The starting design was a 76-residue helical minibinder, modelled against a lipoyl-binding domain-containing protein from an unclassified member of the Ignavibacteriota.

Target sequence: MGNRSNKMKLKRNNEIIEVDAKQMNGNLIGRVNDDELKVTILSSEENIVKLLYNNEIKEAVYIEDRDKYYVQIDGKQYIFGKVEDEEDVIAGVGESEDIENIVPPMPGTIIKVNVAVGDKVNEGDAVIVVEAMKMETNLYTRITGKVTKVNAKEGDRVDSDTVLVVIEKEEVENKE

Starting binder: MRRFNFLYTIFLGLLDYDPDDDSINFFFQFVQIFIRKYNLTKKEHDEKLRKIAKKFKISEKDIDEILEKVLDDFFN

Predicted starting complex, target first:
Amino acid sequence: MGNRSNKMKLKRNNEIIEVDAKQMNGNLIGRVNDDELKVTILSSEENIVKLLYNNEIKEAVYIEDRDKYYVQIDGKQYIFGKVEDEEDVIAGVGESEDIENIVPPMPGTIIKVNVAVGDKVNEGDAVIVVEAMKMETNLYTRITGKVTKVNAKEGDRVDSDTVLVVIEKEEVENKE
Amino acid sequence: MRRFNFLYTIFLGLLDYDPDDDSINFFFQFVQIFIRKYNLTKKEHDEKLRKIAKKFKISEKDIDEILEKVLDDFFN
């Protein structure tokens, strides 16, 4: 397992900005055009992250919705749009056409777990029910495959970065 | 890993890419998103948002006005 290197596209004033990032010896190295930064995450709590940059401790406040990222650093505010790119759906390291990680779209509480390790699921099956904003929401699989990991139980409080179920695609799957 | 997506925006912020000068409107938008995103009581929202608000360069009067307006509208 070498360094992970990912690119992300963000929108600013109808222009697209590409940000490269990789993890290196416990640090994050970012590159935007000709600018390179080295950042160490010191702590993260709720919507505040403490980080080390240029030998200075900085606190960033952040939140995101469906369309945008909101960031405040050193008394200045930044808003960047998310870029929808249908071709990038497959490109994530640790996720592929053959592997799906089920995550909640927002923080919530697990109401029901419909699957166990070893279960076969079909595209469109509901695997988890989560409550958020007083609404029950089904989380569906987008692939047909076998459940290889379940990291969820009823009553668990989860956030949007918690992998609840891992599904791996089986070869030679027929849909009727 | 998707849990680090916010770091990409922090990189742009550290490079000072196109800062937004309207701190009051930014905080107002932040509060509206926060309330919809987290399932908390009105009191819990108020407490957490006031702690976060201390990181913003806006007056206590503006913080009070924004929080009272948005929380009252959402919970009433």

The binder laid its first helix against the target's β-strands, where Phe6, Tyr8, Ile10, Phe11 and Leu12 met largely nonpolar side chains. In the following loop, Asp20 formed a backbone hydrogen bond with target Gln77. The second helix rested Phe26, Phe30 and Ile33 around target Ile63 and Tyr70, and the third added salt bridges to target Glu46 and Glu59. All structures and binding outcomes here are predictions, with no experimental measurements behind them.

Each mutant was compared with the parent sequence, meaning the best design at that point. Residues belong to the binder unless marked as the target's.

## Mutant 1

Changing Leu12 to Asn, Phe26 to Arg and Lys48 to Arg badly hurt predicted binding. No reliable bound arrangement emerged. Leu12 had nestled among target Leu10, Ile17, Val19, Val32 and Phe80, while Phe26 had covered target Tyr70 and Ile79. Polar groups probably suited these hydrophobic sites poorly, whereas position 48 kept its positive charge.

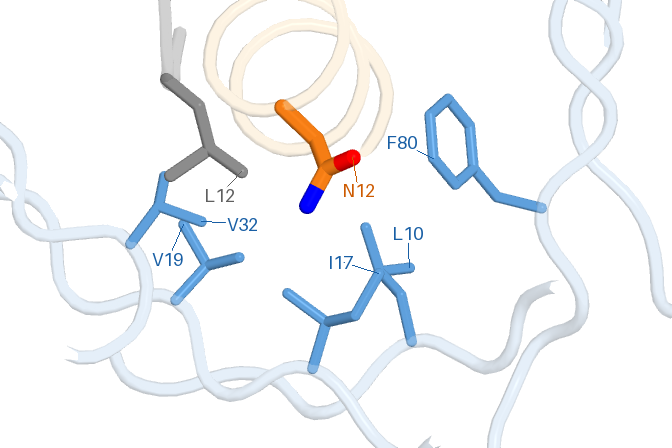
Leu12 to Asn among target Leu10, Ile17, Val19, Val32 and Phe80, with the old side chain gray, the new one orange and target residues blue. Each close-up shows one of several predicted models, with close polar atoms joined by dashes; the text counts only contacts that most of the models share.

## Mutant 2

The mutant with Phe34 to Leu, Tyr38 to Leu and Phe74 to Gln was predicted to bind on par with the parent sequence, which was retained. Leu34 still touched target Ile63, but contacts with target Asn47 and Met133 disappeared, suggesting that they had contributed little.

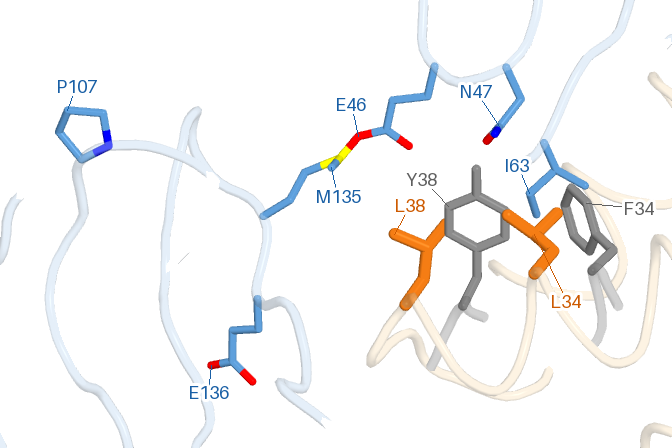
Tyr38 to Leu and Phe34 to Leu near target Glu46, Asn47 and Ile63.

## Mutant 3

Carrying Pro19 to Glu, Ser23 to Glu and Lys55 to Met, the binder was expected to bind like the parent sequence, and the changes were dropped. Position 19 moved from target Tyr78 to target Lys76, and position 23 lost its hydrogen bond to target Gln77. Met55 still lay against target Glu59 and Val61 without the salt bridge, which therefore seemed dispensable.

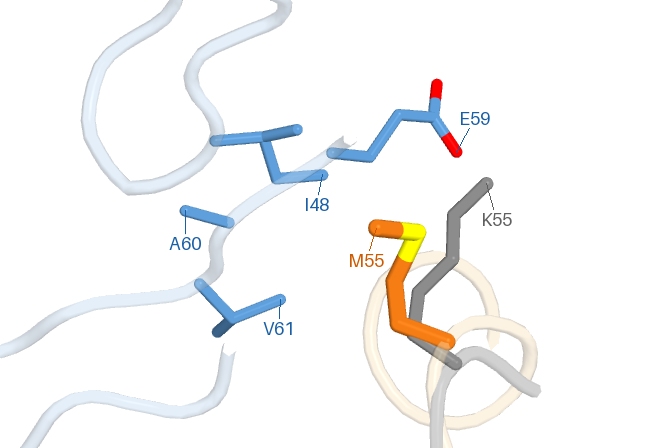
Lys55 to Met beside target Ile48, Glu59 and Val61.

## Mutant 4

With Asp20 to Val and Lys55 to His, computed binding came out stronger, and both changes entered the parent sequence. Val20 kept the backbone bond to target Gln77 and added a nonpolar contact with target Ile79. His55 replaced the salt bridge to target Glu59 with a hydrogen bond and reached target Ile48. Either gain in packing could have helped.

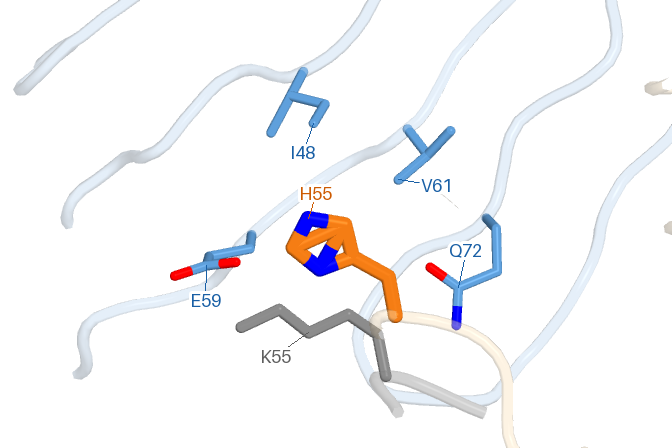
Lys55 to His beside target Ile48, Glu59, Val61 and Gln72.

## Mutant 5

Under Arg2 to Lys and Phe56 to Ile, the modelled interface became weaker, and the pair was discarded. The Phe56 ring had rested on target Val61 and Gln72, but the smaller isoleucine only grazed the latter. That loss may have outweighed a new hydrogen bond from Lys2 to target Gln23.

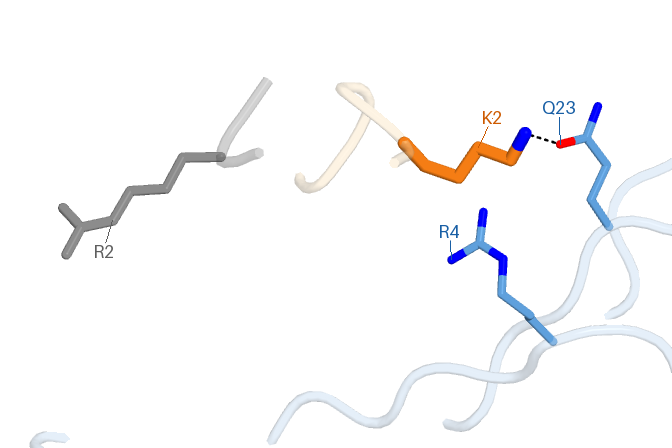
Arg2 to Lys near target Arg4 and Gln23, with the old binder laid onto the new pose.

## Mutant 6

Here Asn5 to Tyr and Phe30 to Glu sharply lowered predicted binding. Tyr5 stayed against target Met8 and Tyr69, though without the hydrogen bond to the latter. Phe30 had spanned target Val61, Tyr62 and Ile63, whereas Glu30 touched target Ile63 and Tyr70. Exchanging a ring for a charge on this nonpolar surface was the likelier cause.

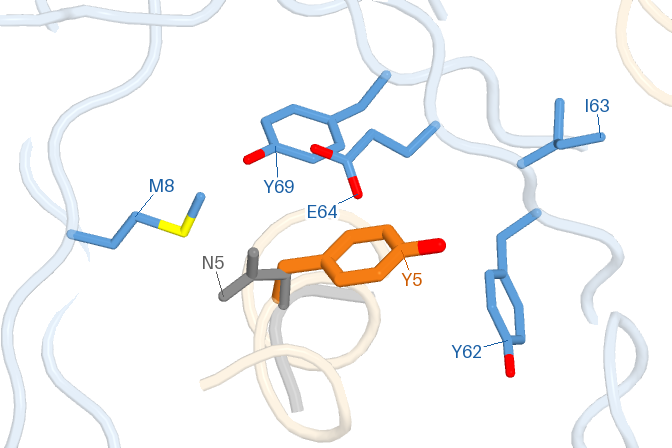
Asn5 to Tyr near target Met8, Glu64 and Tyr69, with the old binder superimposed on the new pose.

## Mutant 7

Changing Phe6 to Tyr, Phe28 to Tyr and Asp73 to Tyr was neutral for predicted binding, so the parent sequence stood. Tyr6 remained on target Val49 and Tyr62. Tyr28 and Tyr73 newly reached target Met133, and Tyr73 bonded to the backbone of target Pro107. These additions either mattered little or were offset by contacts lost along the first helix.

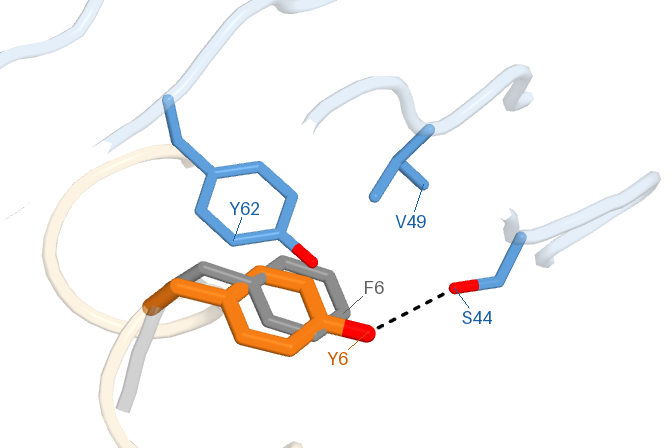
Phe6 to Tyr near target Ser44, Val49 and Tyr62, with the old binder overlaid on the new pose.

## Mutant 8

The mutant with Asn5 to Arg, Asp18 to Gly and Ser23 to Pro had stronger predicted binding and became the parent sequence. Arg5 left target Met8 and Tyr69 to bond with the backbone of target Ser160, while Arg3 gained a salt bridge to target Asp159. Gly18 and Pro23 gave up hydrogen bonds to target Asn13 and Gln77, respectively. Glycine can ease a turn and proline can stabilize the start of a helix, so backbone shape may also have contributed.

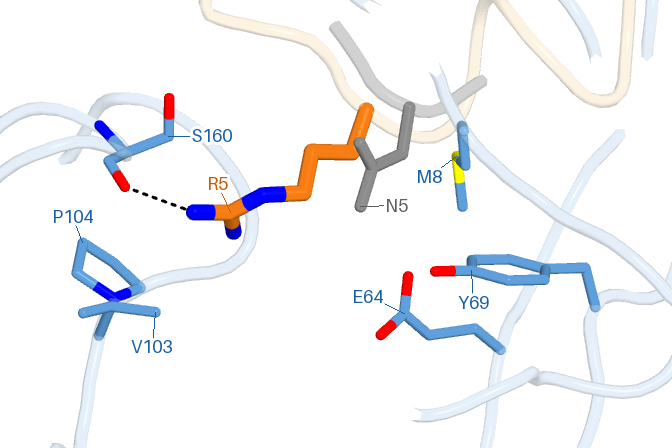
Asn5 to Arg with target Met8, Tyr69 and Ser160.

## Mutant 9

Carrying Arg3 to Asp, Leu12 to Glu and Phe26 to Trp, the binder was predicted to bind far worse than the parent sequence. Its pose shifted, and Asp3 lost the salt bridge to target Asp159. Trp26 preserved the old ring's contacts, but Glu12 held only target Ile17 and Phe80. As with asparagine earlier, a polar group probably fitted this hydrophobic pocket badly.

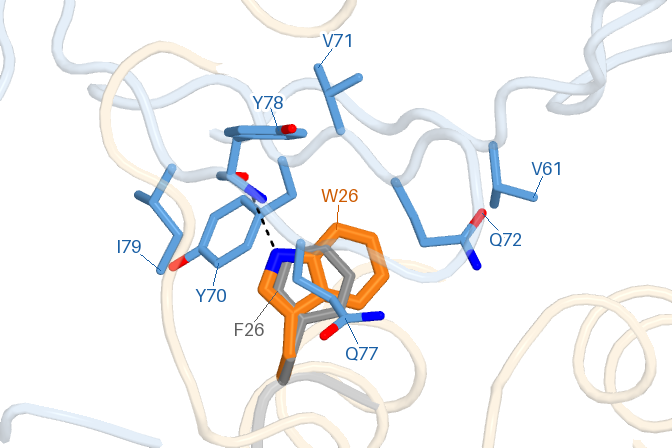
Phe26 to Trp near target Tyr70, Gln77 and Ile79, with the old binder laid onto the new pose.

## Mutant 10

With Arg2 to His, Phe11 to Tyr and His55 to Asn, computed binding came out weaker than for the parent sequence. Position 2 had hardly engaged the target, and Asn55 reproduced histidine's contacts. Tyr11, however, lost target Ala21, Leu28 and Leu37, perhaps because the nonpolar site could not accommodate its hydroxyl. The Arg3 salt bridge also disappeared.

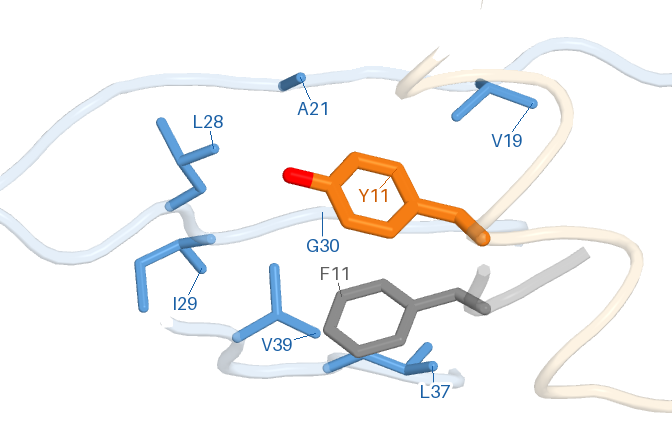
Phe11 to Tyr among target Val19, Ala21, Leu28, Leu37 and Val39.

## Mutant 11

Under Phe4 to Trp, Phe34 to His and Leu40 to Val, the modelled interface became neither stronger nor weaker, and nothing was carried forward. Trp4 let go of target Met106 and Pro107, His34 kept only target Ile63, and Val40 made no lasting contact. The abandoned contacts appeared to be peripheral.

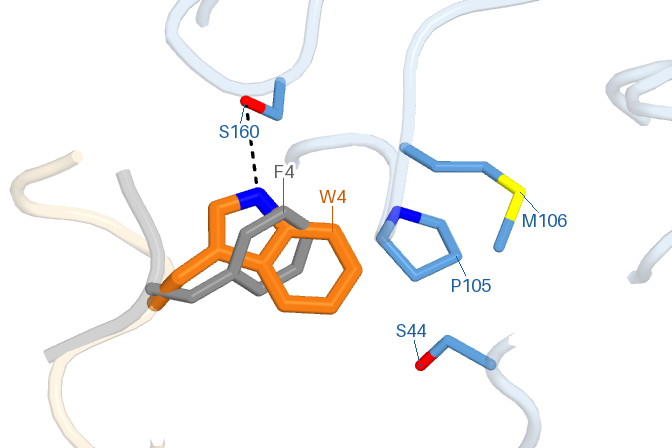
Phe4 to Trp with target Ser44, Pro105, Met106 and Ser160, the old binder overlaid on the new pose.

## Mutant 12

Here Arg2 to Pro and Phe34 to Tyr kept predicted binding steady, leaving the parent sequence in place. Pro2 had no stable partner, and Tyr34 stayed on target Asn47 and Ile63. Arg3 lost its salt bridge to target Asp159 at no evident cost, which cast doubt on that bridge as the source of the gain in mutant 8.

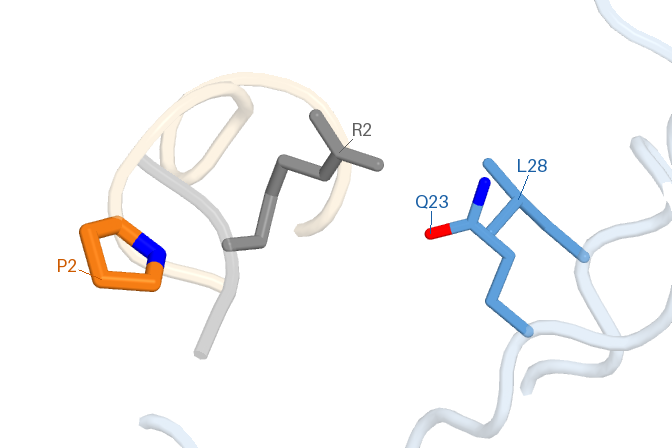
Arg2 to Pro with target Gln23 and Leu28.

## Mutant 13

Changing Phe6 to Tyr, Thr9 to Ala and Phe28 to Tyr helped predicted binding, and all three joined the parent sequence. Tyr6 traded target Val49 for target Tyr69, while Tyr28 made no steady contact. Ala9 lost target Leu10 but stayed against target Tyr69 and Phe80, and neighbouring Ile10 gained target Val71. A smaller, nonpolar residue at position 9 may have let the helix settle better. Both tyrosines had appeared in the neutral mutant 7, but in a different background, so alanine's role remained an inference.

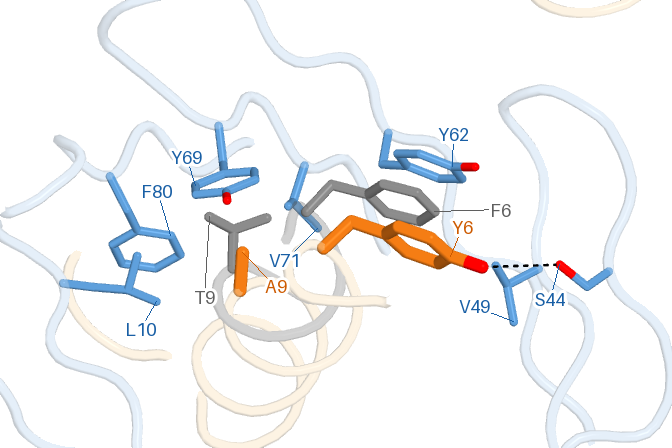
Phe6 to Tyr and Thr9 to Ala near target Tyr62, Tyr69, Val71 and Phe80.

## Mutant 14

The mutant with Tyr8 to Val and Lys37 to Arg had far weaker predicted binding than the parent sequence. Tyr8 had stretched across target Asn6, Met8, Val19 and Ala21. Valine gained target Leu10 but lost both ends of that patch, and its branched side chain is less suited to a helix. Arg37 also failed to keep lysine's hydrogen bond to the backbone of target Glu64, so both changes may have been costly.

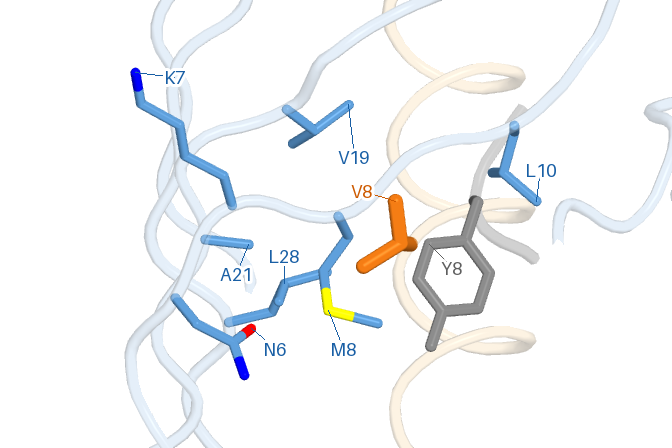
Tyr8 to Val near target Asn6, Met8, Leu10, Val19 and Ala21.

## Mutant 15

Carrying Ile10 to Val, Gly13 to Tyr and Val20 to Ser, the binder was expected to bind much worse than the parent sequence. Tyr13 reached target Lys58, Ile73 and Asp74, but glycine's backbone bond to target Tyr78 vanished and the pose shifted. Val10 moved from target Val49, Ala60 and Val71 to target Leu51 and Ile73, while Ser20 added hydrogen bonds to target Arg12 and Ile79. Bulk at position 13 plausibly displaced the helix despite these new contacts.

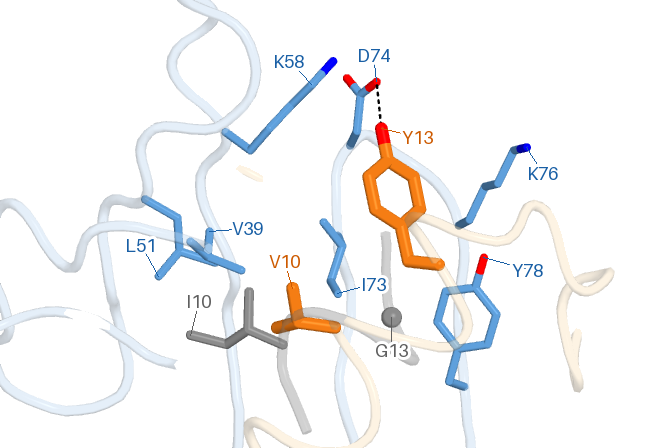
Gly13 to Tyr and Ile10 to Val near target Leu51, Ile73, Asp74 and Tyr78.

## Mutant 16

With Ala9 to Lys, Lys37 to Glu and Phe74 to Gly, computed binding came out far weaker. Lys9 put a long, charged side chain among target Leu10, Tyr69 and Phe80, probably a poor match for a site that had accepted threonine and alanine. Glu37 lost the backbone bond to target Glu64 and brought a like charge near it. Position 74 had no steady target contact before or after, although glycine could have loosened its helix.

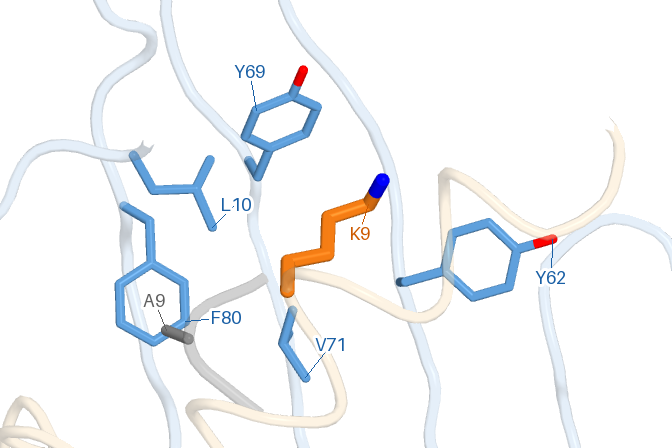
Ala9 to Lys among target Leu10, Tyr69 and Phe80.

## Mutant 17

Under Gly13 to Ile, Pro19 to Gln and Phe26 to Ile, the modelled interface became much weaker. Ile13 pressed against target Val71, Ile73, Tyr78 and Phe80 but, like tyrosine, forfeited the backbone hydrogen bond. Ile26 retained target Gln77 while losing target Tyr70, Val71 and Ile79. Gln19 kept proline's partners, leaving crowding at position 13 and reduced coverage at position 26 as the likelier causes.

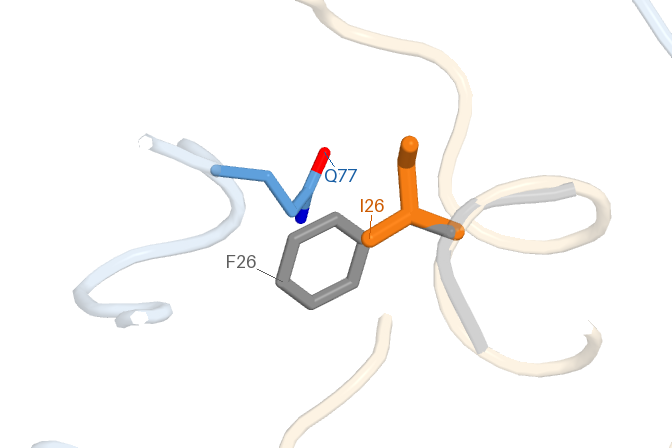
Phe26 to Ile beside target Gln77, with the old binder superimposed on the new pose.

## The resulting design

Mutant 13 was the best design overall, with a confidently modelled interface and far better predicted binding than the start. It carried Asn5 to Arg, Phe6 to Tyr, Thr9 to Ala, Asp18 to Gly, Asp20 to Val, Ser23 to Pro, Phe28 to Tyr and Lys55 to His.

Final binder: MRRFRYLYAIFLGLLDYGPVDDPINFFYQFVQIFIRKYNLTKKEHDEKLRKIAKHFKISEKDIDEILEKVLDDFFN

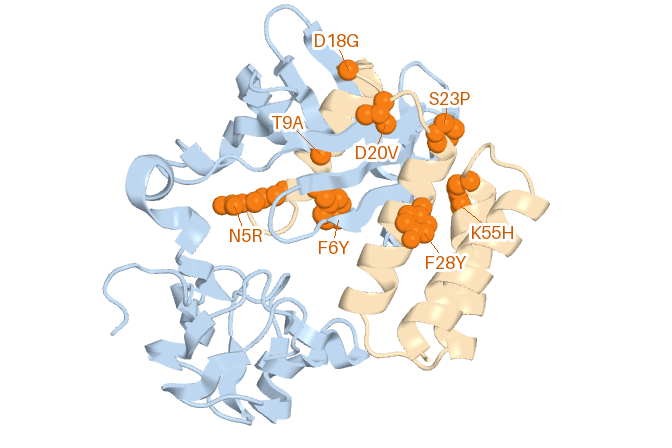
The final complex, with the target pale blue, the binder pale orange and side chains that differ from the start as orange spheres.

Because changes always came in groups, the preferences of single positions were inferred. The predictions favored a first helix matched to the target's nonpolar strands, with aromatic rings at positions 6 and 8, phenylalanine at 11 and aliphatic side chains at 10 and 12. Between these, they favored a small residue at 9 and glycine at 13, whose backbone bonded to target Tyr78. Beyond that helix, the best designs had valine at 20 beside target Ile79, aromatic rings at 26, 30 and 56, lysine at 37 and histidine at 55 facing target Glu59. Positions 34 and 38 appeared tolerant.

The predictions disfavored designs that put charge or added polarity at 9, 11, 12 or 30, added bulk at 13, or removed the rings at 8, 26 or 56. Extra contacts at the edge of the interface did not reliably improve predicted binding, which seemed to depend more on a close, nonpolar fit at its center.